# Design review: a minibinder against a Thermotogae NAD(P)-binding domain-containing protein

This site asks a binder to cover aromatic and aliphatic side chains while accommodating the charged groups around them. The nonpolar surface needs close packing, whereas any arginine, lysine or glutamate that loses water needs a polar partner in return. The target is an NAD(P)-binding domain-containing protein from Thermotogae, possibly a single domain of it, and the binder is a 66-residue, three-helix miniprotein.

Target sequence: MKIIIFGGTGRVGRVILDRALNDNHIVTIFVGNVSKLTVRKENLRIFQGDVFNSQSVRDAIRGQDAIVSALGPDNSGSVNDTLAVAMRNIVNAARDTEVSKLVTIANSGILQLSPRELRLDSPNYPQYLKKSSREFMDAFEILKTSELDWVVVCPPFMSFSEGNQSYRVSADFLPENGEKISIQDVAEFAYKQLFTSEYTQKRVGIAY

Starting binder: MDLEAALENFEDLDEEEVEEMKAKVEELMEEQKRSPEPNPEAMRHLEHVLEAIEEKLEEFRRERRQ

All structures and binding effects described here are computational predictions, not measurements.

The target presents P126, Y128, L129, F157 and F160, with R11, R14, R119, E179 and K180 nearby. The starting binder meets them mainly through helices 1 and 3. Each variant is built from and compared with the parent, the best design so far, and its swaps are carried forward only if it improves on that parent.

## 1. F10L and K33R

Binder F10, on helix 1, rests against target F160, while K33 on helix 2 has no consistent target contact. Swapping them to leucine and arginine is predicted to be neutral, so the starting design remains the parent. L10 still meets F160, and R33 stays out of the interface. An aliphatic side chain appears able to stand in for the ring here.

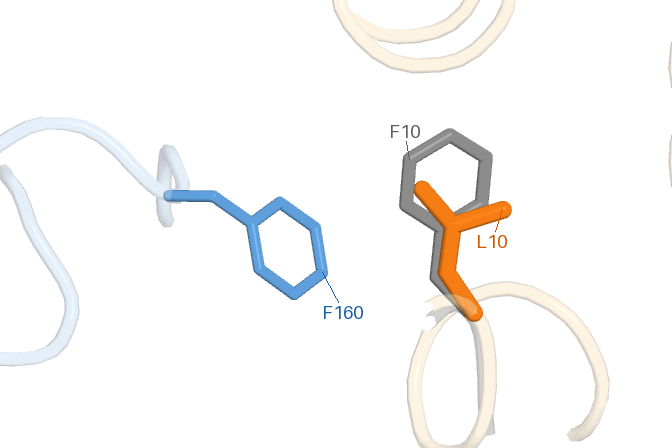
F10L beside target F160, with the old side chain in gray, the new one in orange and the target in blue. Only one of the repeated predictions is pictured each time, with dashes for its possible hydrogen bonds; only those that persist from model to model count as bonds in the text.

## 2. N39L

In a binder loop, N39 touches target N124 and hydrogen-bonds to its backbone. With leucine in its place, predicted affinity is about the same, and the swap is not kept. L39 retains the contact but cannot make the side-chain hydrogen bond. That bond may contribute little, or nonpolar contact may offset its loss.

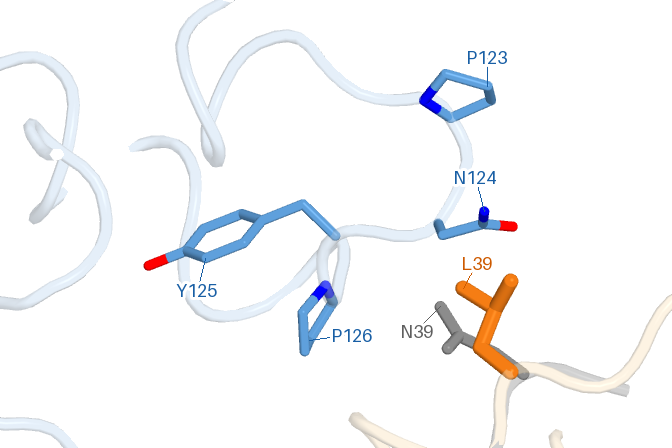
N39L with target P123, N124, Y125 and P126.

## 3. D2N and F10H

Binder D2, in a loop that grazes target N75, becomes asparagine, and F10, against target F160, becomes histidine. This variant is predicted to bind worse. N2 settles against N75 and H10 contacts target R11 and F160, but binder H48 loses target K180. A more polar ring may suit F160 less well than phenylalanine or leucine, though the two swaps cannot be separated.

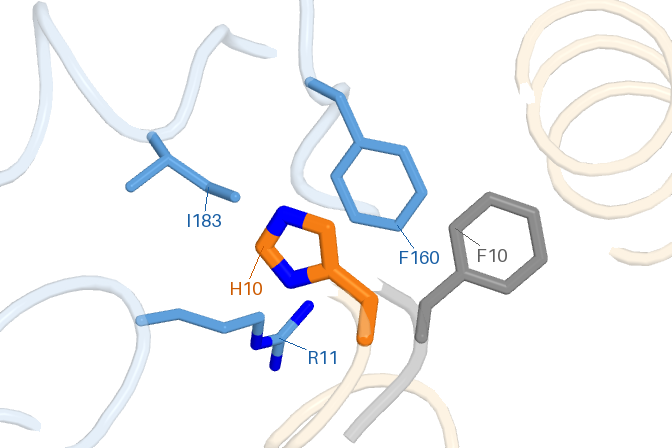
F10H with target R11, F160 and I183.

## 4. E51A and A52G

Both swaps shorten side chains on binder helix 3, where E51 only brushes target K180 and A52 lies against target F160. The predicted effect is negative. Neither new residue holds a target contact, although binder D12 gains a salt bridge to target R14. Glycine removes a packing methyl group and tends to loosen helices, either of which could contribute.

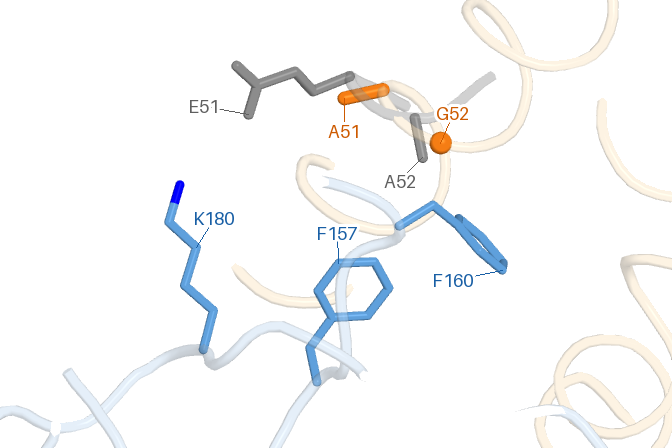
A52G and E51A near target F157, F160 and K180.

## 5. L3N

Binder L3, on helix 1, leans on target Y128 and is swapped alone for asparagine. Predicted affinity is lower. N3 makes no lasting target contact. Binder L7 now reaches Y128, and E8 adds contacts with target R11 and L129, without making up the difference. Because leucine and asparagine are broadly similar in shape, the result suggests that position 3 needs nonpolar character.

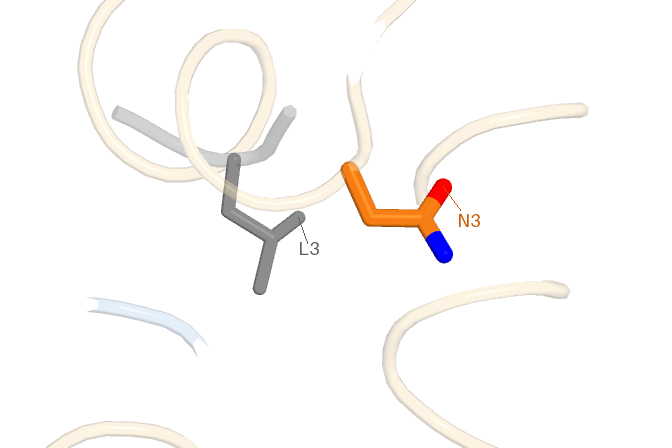
L3N, with the old binder laid onto the new pose and no target residue near enough to draw.

## 6. L3A and L46K

Binder L3 and L46 both contact target Y128, from helices 1 and 3 respectively. Replacing them with alanine and lysine is predicted to be strongly deleterious. The binder can no longer be placed reliably, so its new contacts are unknown. Shrinking one leucine while putting a charge in place of the other plausibly dismantles the nonpolar seat for the tyrosine.

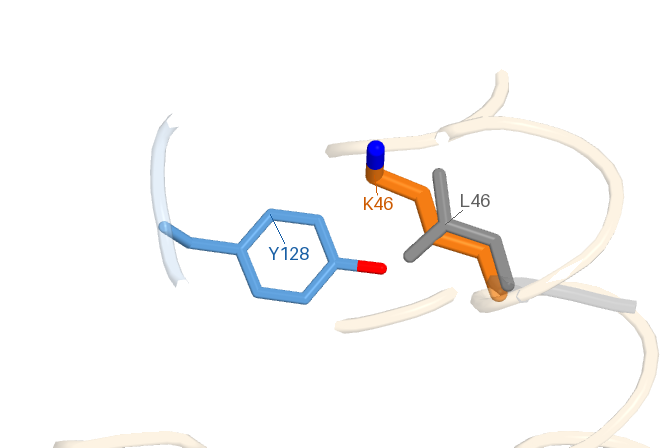
L46K beside target Y128.

## 7. L28K and L46E

Lysine replaces binder L28, which skims target Y128 from helix 2, and glutamate replaces L46, which sits against the same residue. The variant is predicted to bind worse than the parent. Both new side chains contact Y128, but the hydrogen bond from the binder's A42 backbone to that tyrosine disappears. The likely cost is partly burying charged groups, which their contacts do not repay.

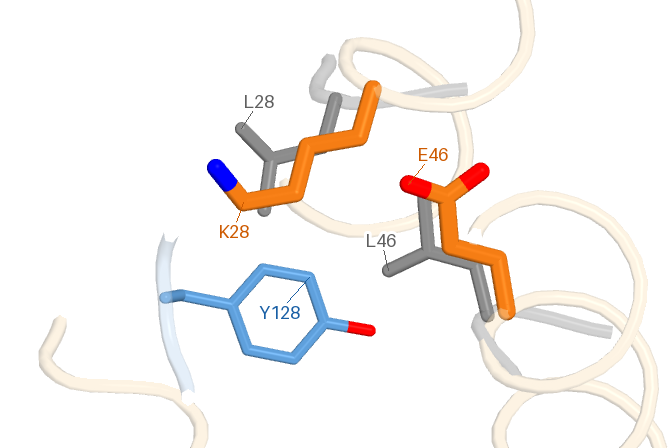
L46E and L28K with target Y128.

## 8. F10P and A42E

Binder F10, a partner of target F160, becomes proline. A42 on helix 3, which touches target P126 and bonds through its backbone to Y128, becomes glutamate. Together they have a negative predicted effect.

P10 keeps F160, while E42 contacts P126 and Y128 and hydrogen-bonds to the target's Q127 backbone. Other contacts form too, but the backbone bond to Y128 is gone and binder H48 leaves target K180. Proline may strain helix 1, and glutamate may crowd a space suited to alanine.

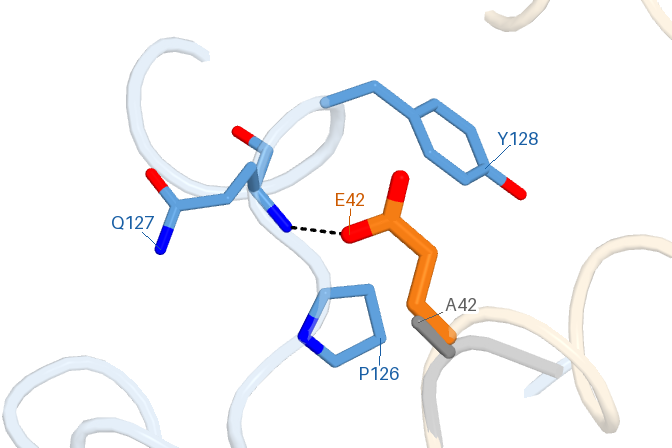
A42E with target P126, Q127 and Y128.

## 9. F10V and H45S

Valine replaces binder F10 at target F160. Serine replaces H45, a helix 3 residue that hydrogen-bonds to target Y128 and fits among Y128, L129 and F157. Predicted affinity is much lower.

V10 still touches F160, and S45 bonds to Y128 and meets target P126, but the binder shifts. Its A42 loses P126 and Y128, and its H48 loses target K180. The histidine ring probably provides bracing that a hydrogen bond alone cannot, although valine, a poor helix former, may share the blame.

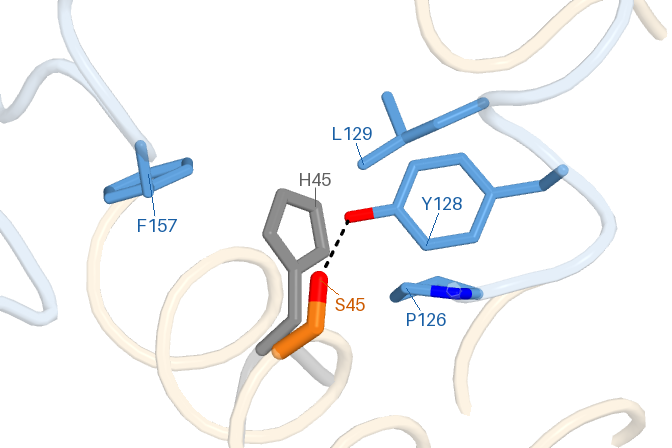
H45S among target P126, Y128, L129 and F157.

## 10. A5Y and L7D

On binder helix 1, A5 lightly touches target N75, and L7 is just within reach of target R11, F157 and F160. Swapping them to tyrosine and aspartate is predicted to be deleterious. Y5 lies against N75, and D7 makes a backbone hydrogen bond to R11. A carboxylate may be a poor replacement for leucine near the phenylalanines, but neither swap is tested alone.

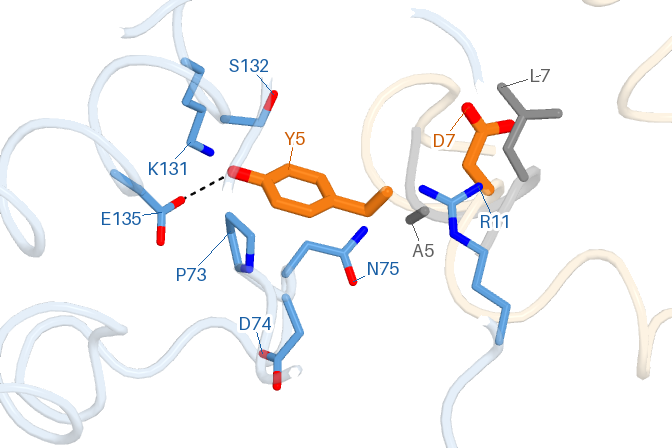
A5Y and L7D with surrounding target residues, including R11, N75 and S132.

## 11. H48F and V49S

On binder helix 3, H48 contacts target F157 and K180 and hydrogen-bonds to E179, while V49 also rests on F157. They become phenylalanine and serine. Predicted affinity is higher, and this variant becomes the parent.

F48 lies against F157, E179 and K180, S49 only grazes F157, and binder D12 gains a salt bridge to target R14. A nonpolar ring may suit F157 and the carbon stretches of its charged neighbours well enough to outweigh the lost hydrogen bond. The gain nevertheless belongs to the pair.

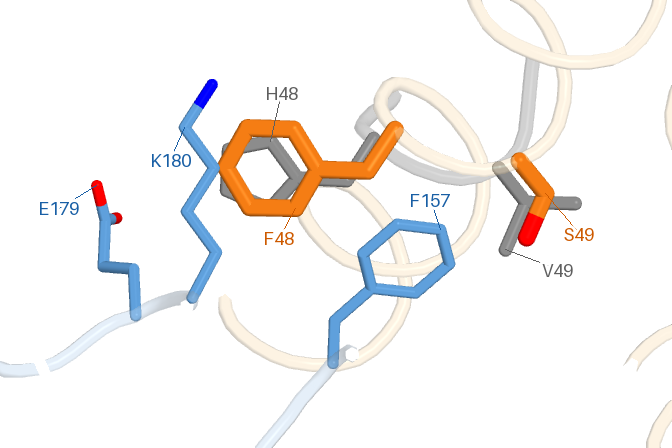
H48F and V49S with target F157, E179 and K180.

## 12. E11V and D12Y

In the new parent, helix 1 residues E11 and D12 both form salt bridges with target R14, and E11 also touches target F160. With valine and tyrosine there, predicted affinity is essentially unchanged, and the parent stays. V11 rests on R14, while Y12 touches target K36 and bonds to the T9 backbone. Binder E4 gains a salt bridge to target R11. These new interactions may compensate for the lost ion pairs.

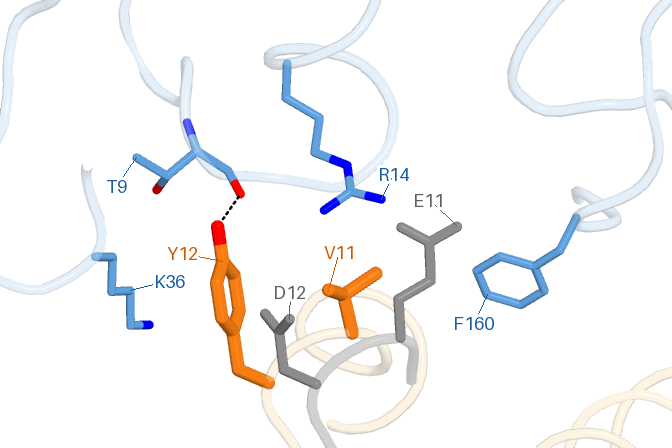
D12Y and E11V with target T9, R14, K36 and F160.

## 13. L28M

Binder L28 on helix 2, which has no persistent target contact in this parent, becomes methionine. The swap is predicted to be beneficial and is carried forward. M28 reaches target Y128, and binder L7 gains contact with target F160. Methionine's longer, flexible chain probably covers more of the tyrosine without bringing in a charge, as lysine does in variant 7.

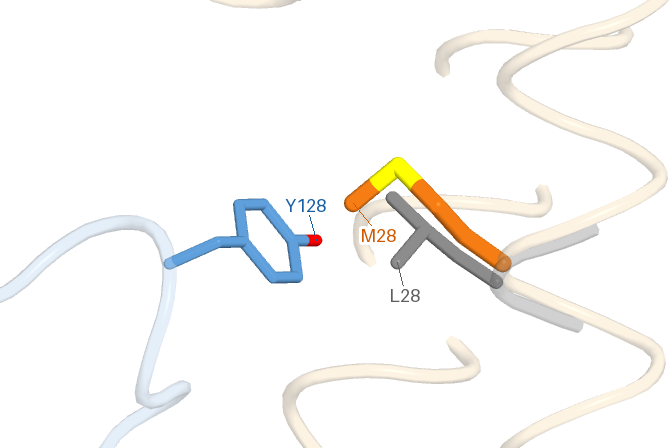
L28M beside target Y128.

## 14. D12E

Binder D12, paired with target R14, is lengthened by one methylene group to glutamate. The predicted effect is negligible, so aspartate stays. E12 forms the same salt bridge, suggesting that the flexible arginine accommodates either length.

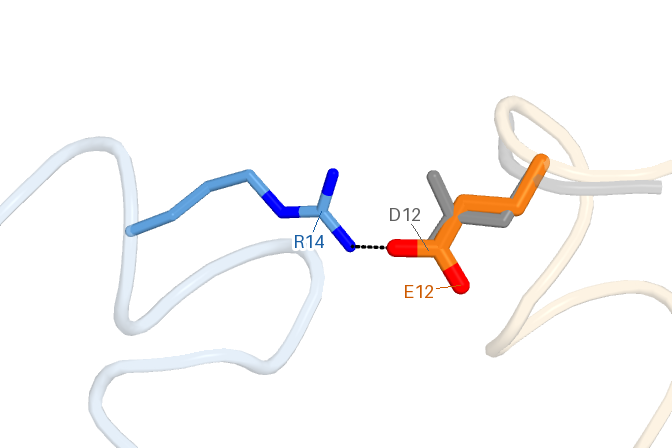
D12E beside target R14.

## 15. E8V and F10L

Binder E8 on helix 1 lies against target R11, pairs with its charge and hydrogen-bonds to its backbone. It becomes valine, while F10, on target F160, becomes leucine. The resulting design is predicted to bind worse.

V8 scarcely reaches R11. L10 keeps F160, but binder L7 loses both F157 and F160. Since F10L is tolerated in variant 1, losing the glutamate is the likelier cause, although that comparison involves a different parent.

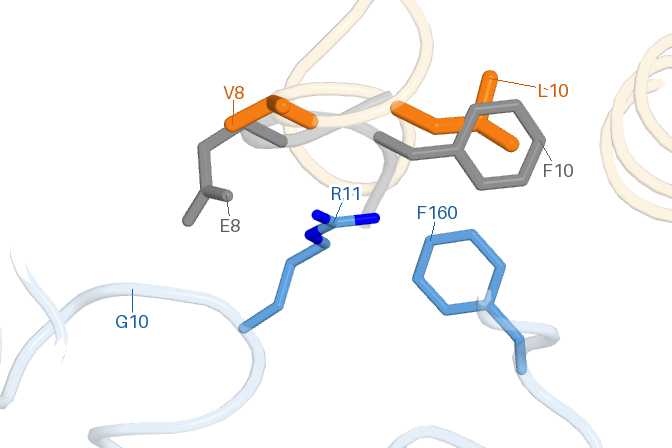
E8V and F10L with target G10, R11 and F160.

## 16. K24H and N39S

Histidine replaces binder K24, a helix 2 residue with no regular target partner, and serine replaces N39, which hydrogen-bonds to the target's N124 backbone. The predicted effect is positive, and both swaps join the parent. S39 makes the same bond and H24 remains outside the interface, so the contacts do not explain the gain or show which swap supplies it.

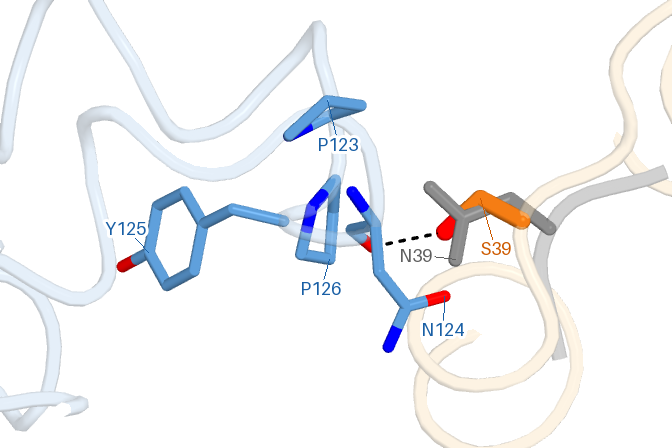
N39S with target P123, N124, Y125 and P126.

## 17. E41G and L46V

On binder helix 3, E41 forms a salt bridge with target R119 and touches P126, while L46 supports target Y128. With glycine and valine in their places, the variant is predicted to bind far worse and is not kept. No dependable binding geometry emerges. Removing an ion pair, shortening a partner of Y128 and introducing poor helix formers could all contribute.

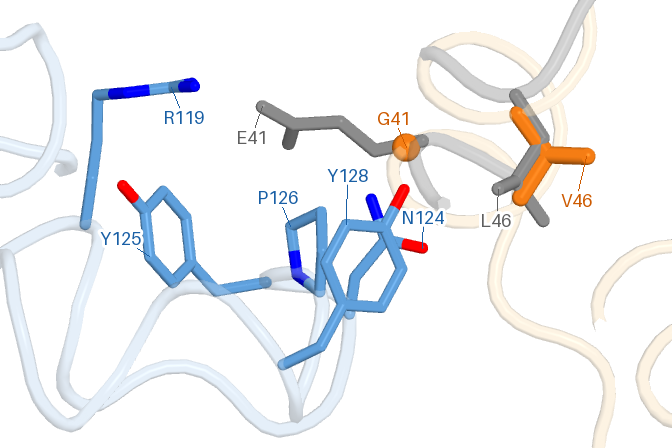
E41G and L46V, laid onto the earlier design's pose, with target R119, P126, Y128 and neighbours.

## The resulting design and what the target favors

The best design is variant 16, which carries K24H, L28M, N39S, H48F and V49S. It is predicted to bind far better than the starting binder, and its interface is modelled with confidence.

Final binder: MDLEAALENFEDLDEEEVEEMKAHVEEMMEEQKRSPEPSPEAMRHLEFSLEAIEEKLEEFRRERRQ

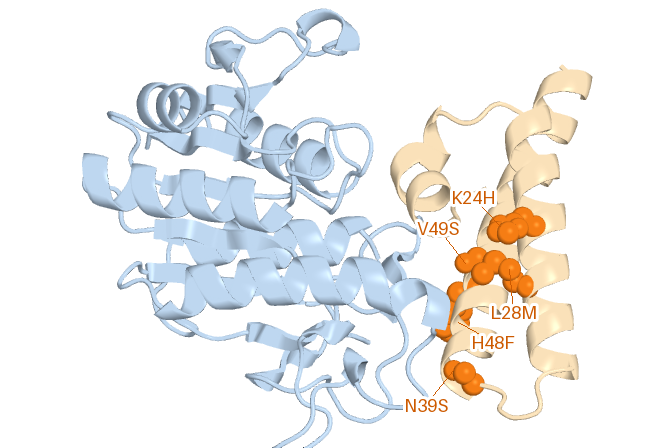
The final complex, with the target in pale blue, the binder in pale orange and side chains that differ from the start as orange spheres.

The predictions favor a largely nonpolar seat for target Y128, built from binder L3, M28 and L46. Single swaps support leucine at 3 and methionine at 28, while the case for L46 rests on paired swaps, all predicted to be deleterious. Alongside these, the favored binder keeps a small A42 against target P126 and an H45 ring that both bonds to Y128 and spans L129 and F157.

At target F157 and F160, the predictions again favor nonpolar cover: binder F48, introduced with S49, together with L7, A52 and phenylalanine or perhaps leucine at 10. Around this surface, they favor keeping binder E8 opposite target R11 and E41 opposite R119, though neither is changed alone. The acids facing target R14 appear replaceable. Binder position 39 tolerates leucine, and serine there is favored in combination with H24.

The changes to avoid, on this mostly paired evidence, are charged or shortened side chains around target Y128, polar replacements at binder positions 3, 7 and 10, and glycine or proline in the contacting helices. Several variants gain contacts yet have lower predicted affinity, so a new contact is a poor reason to give up a side chain whose chemistry already suits the site.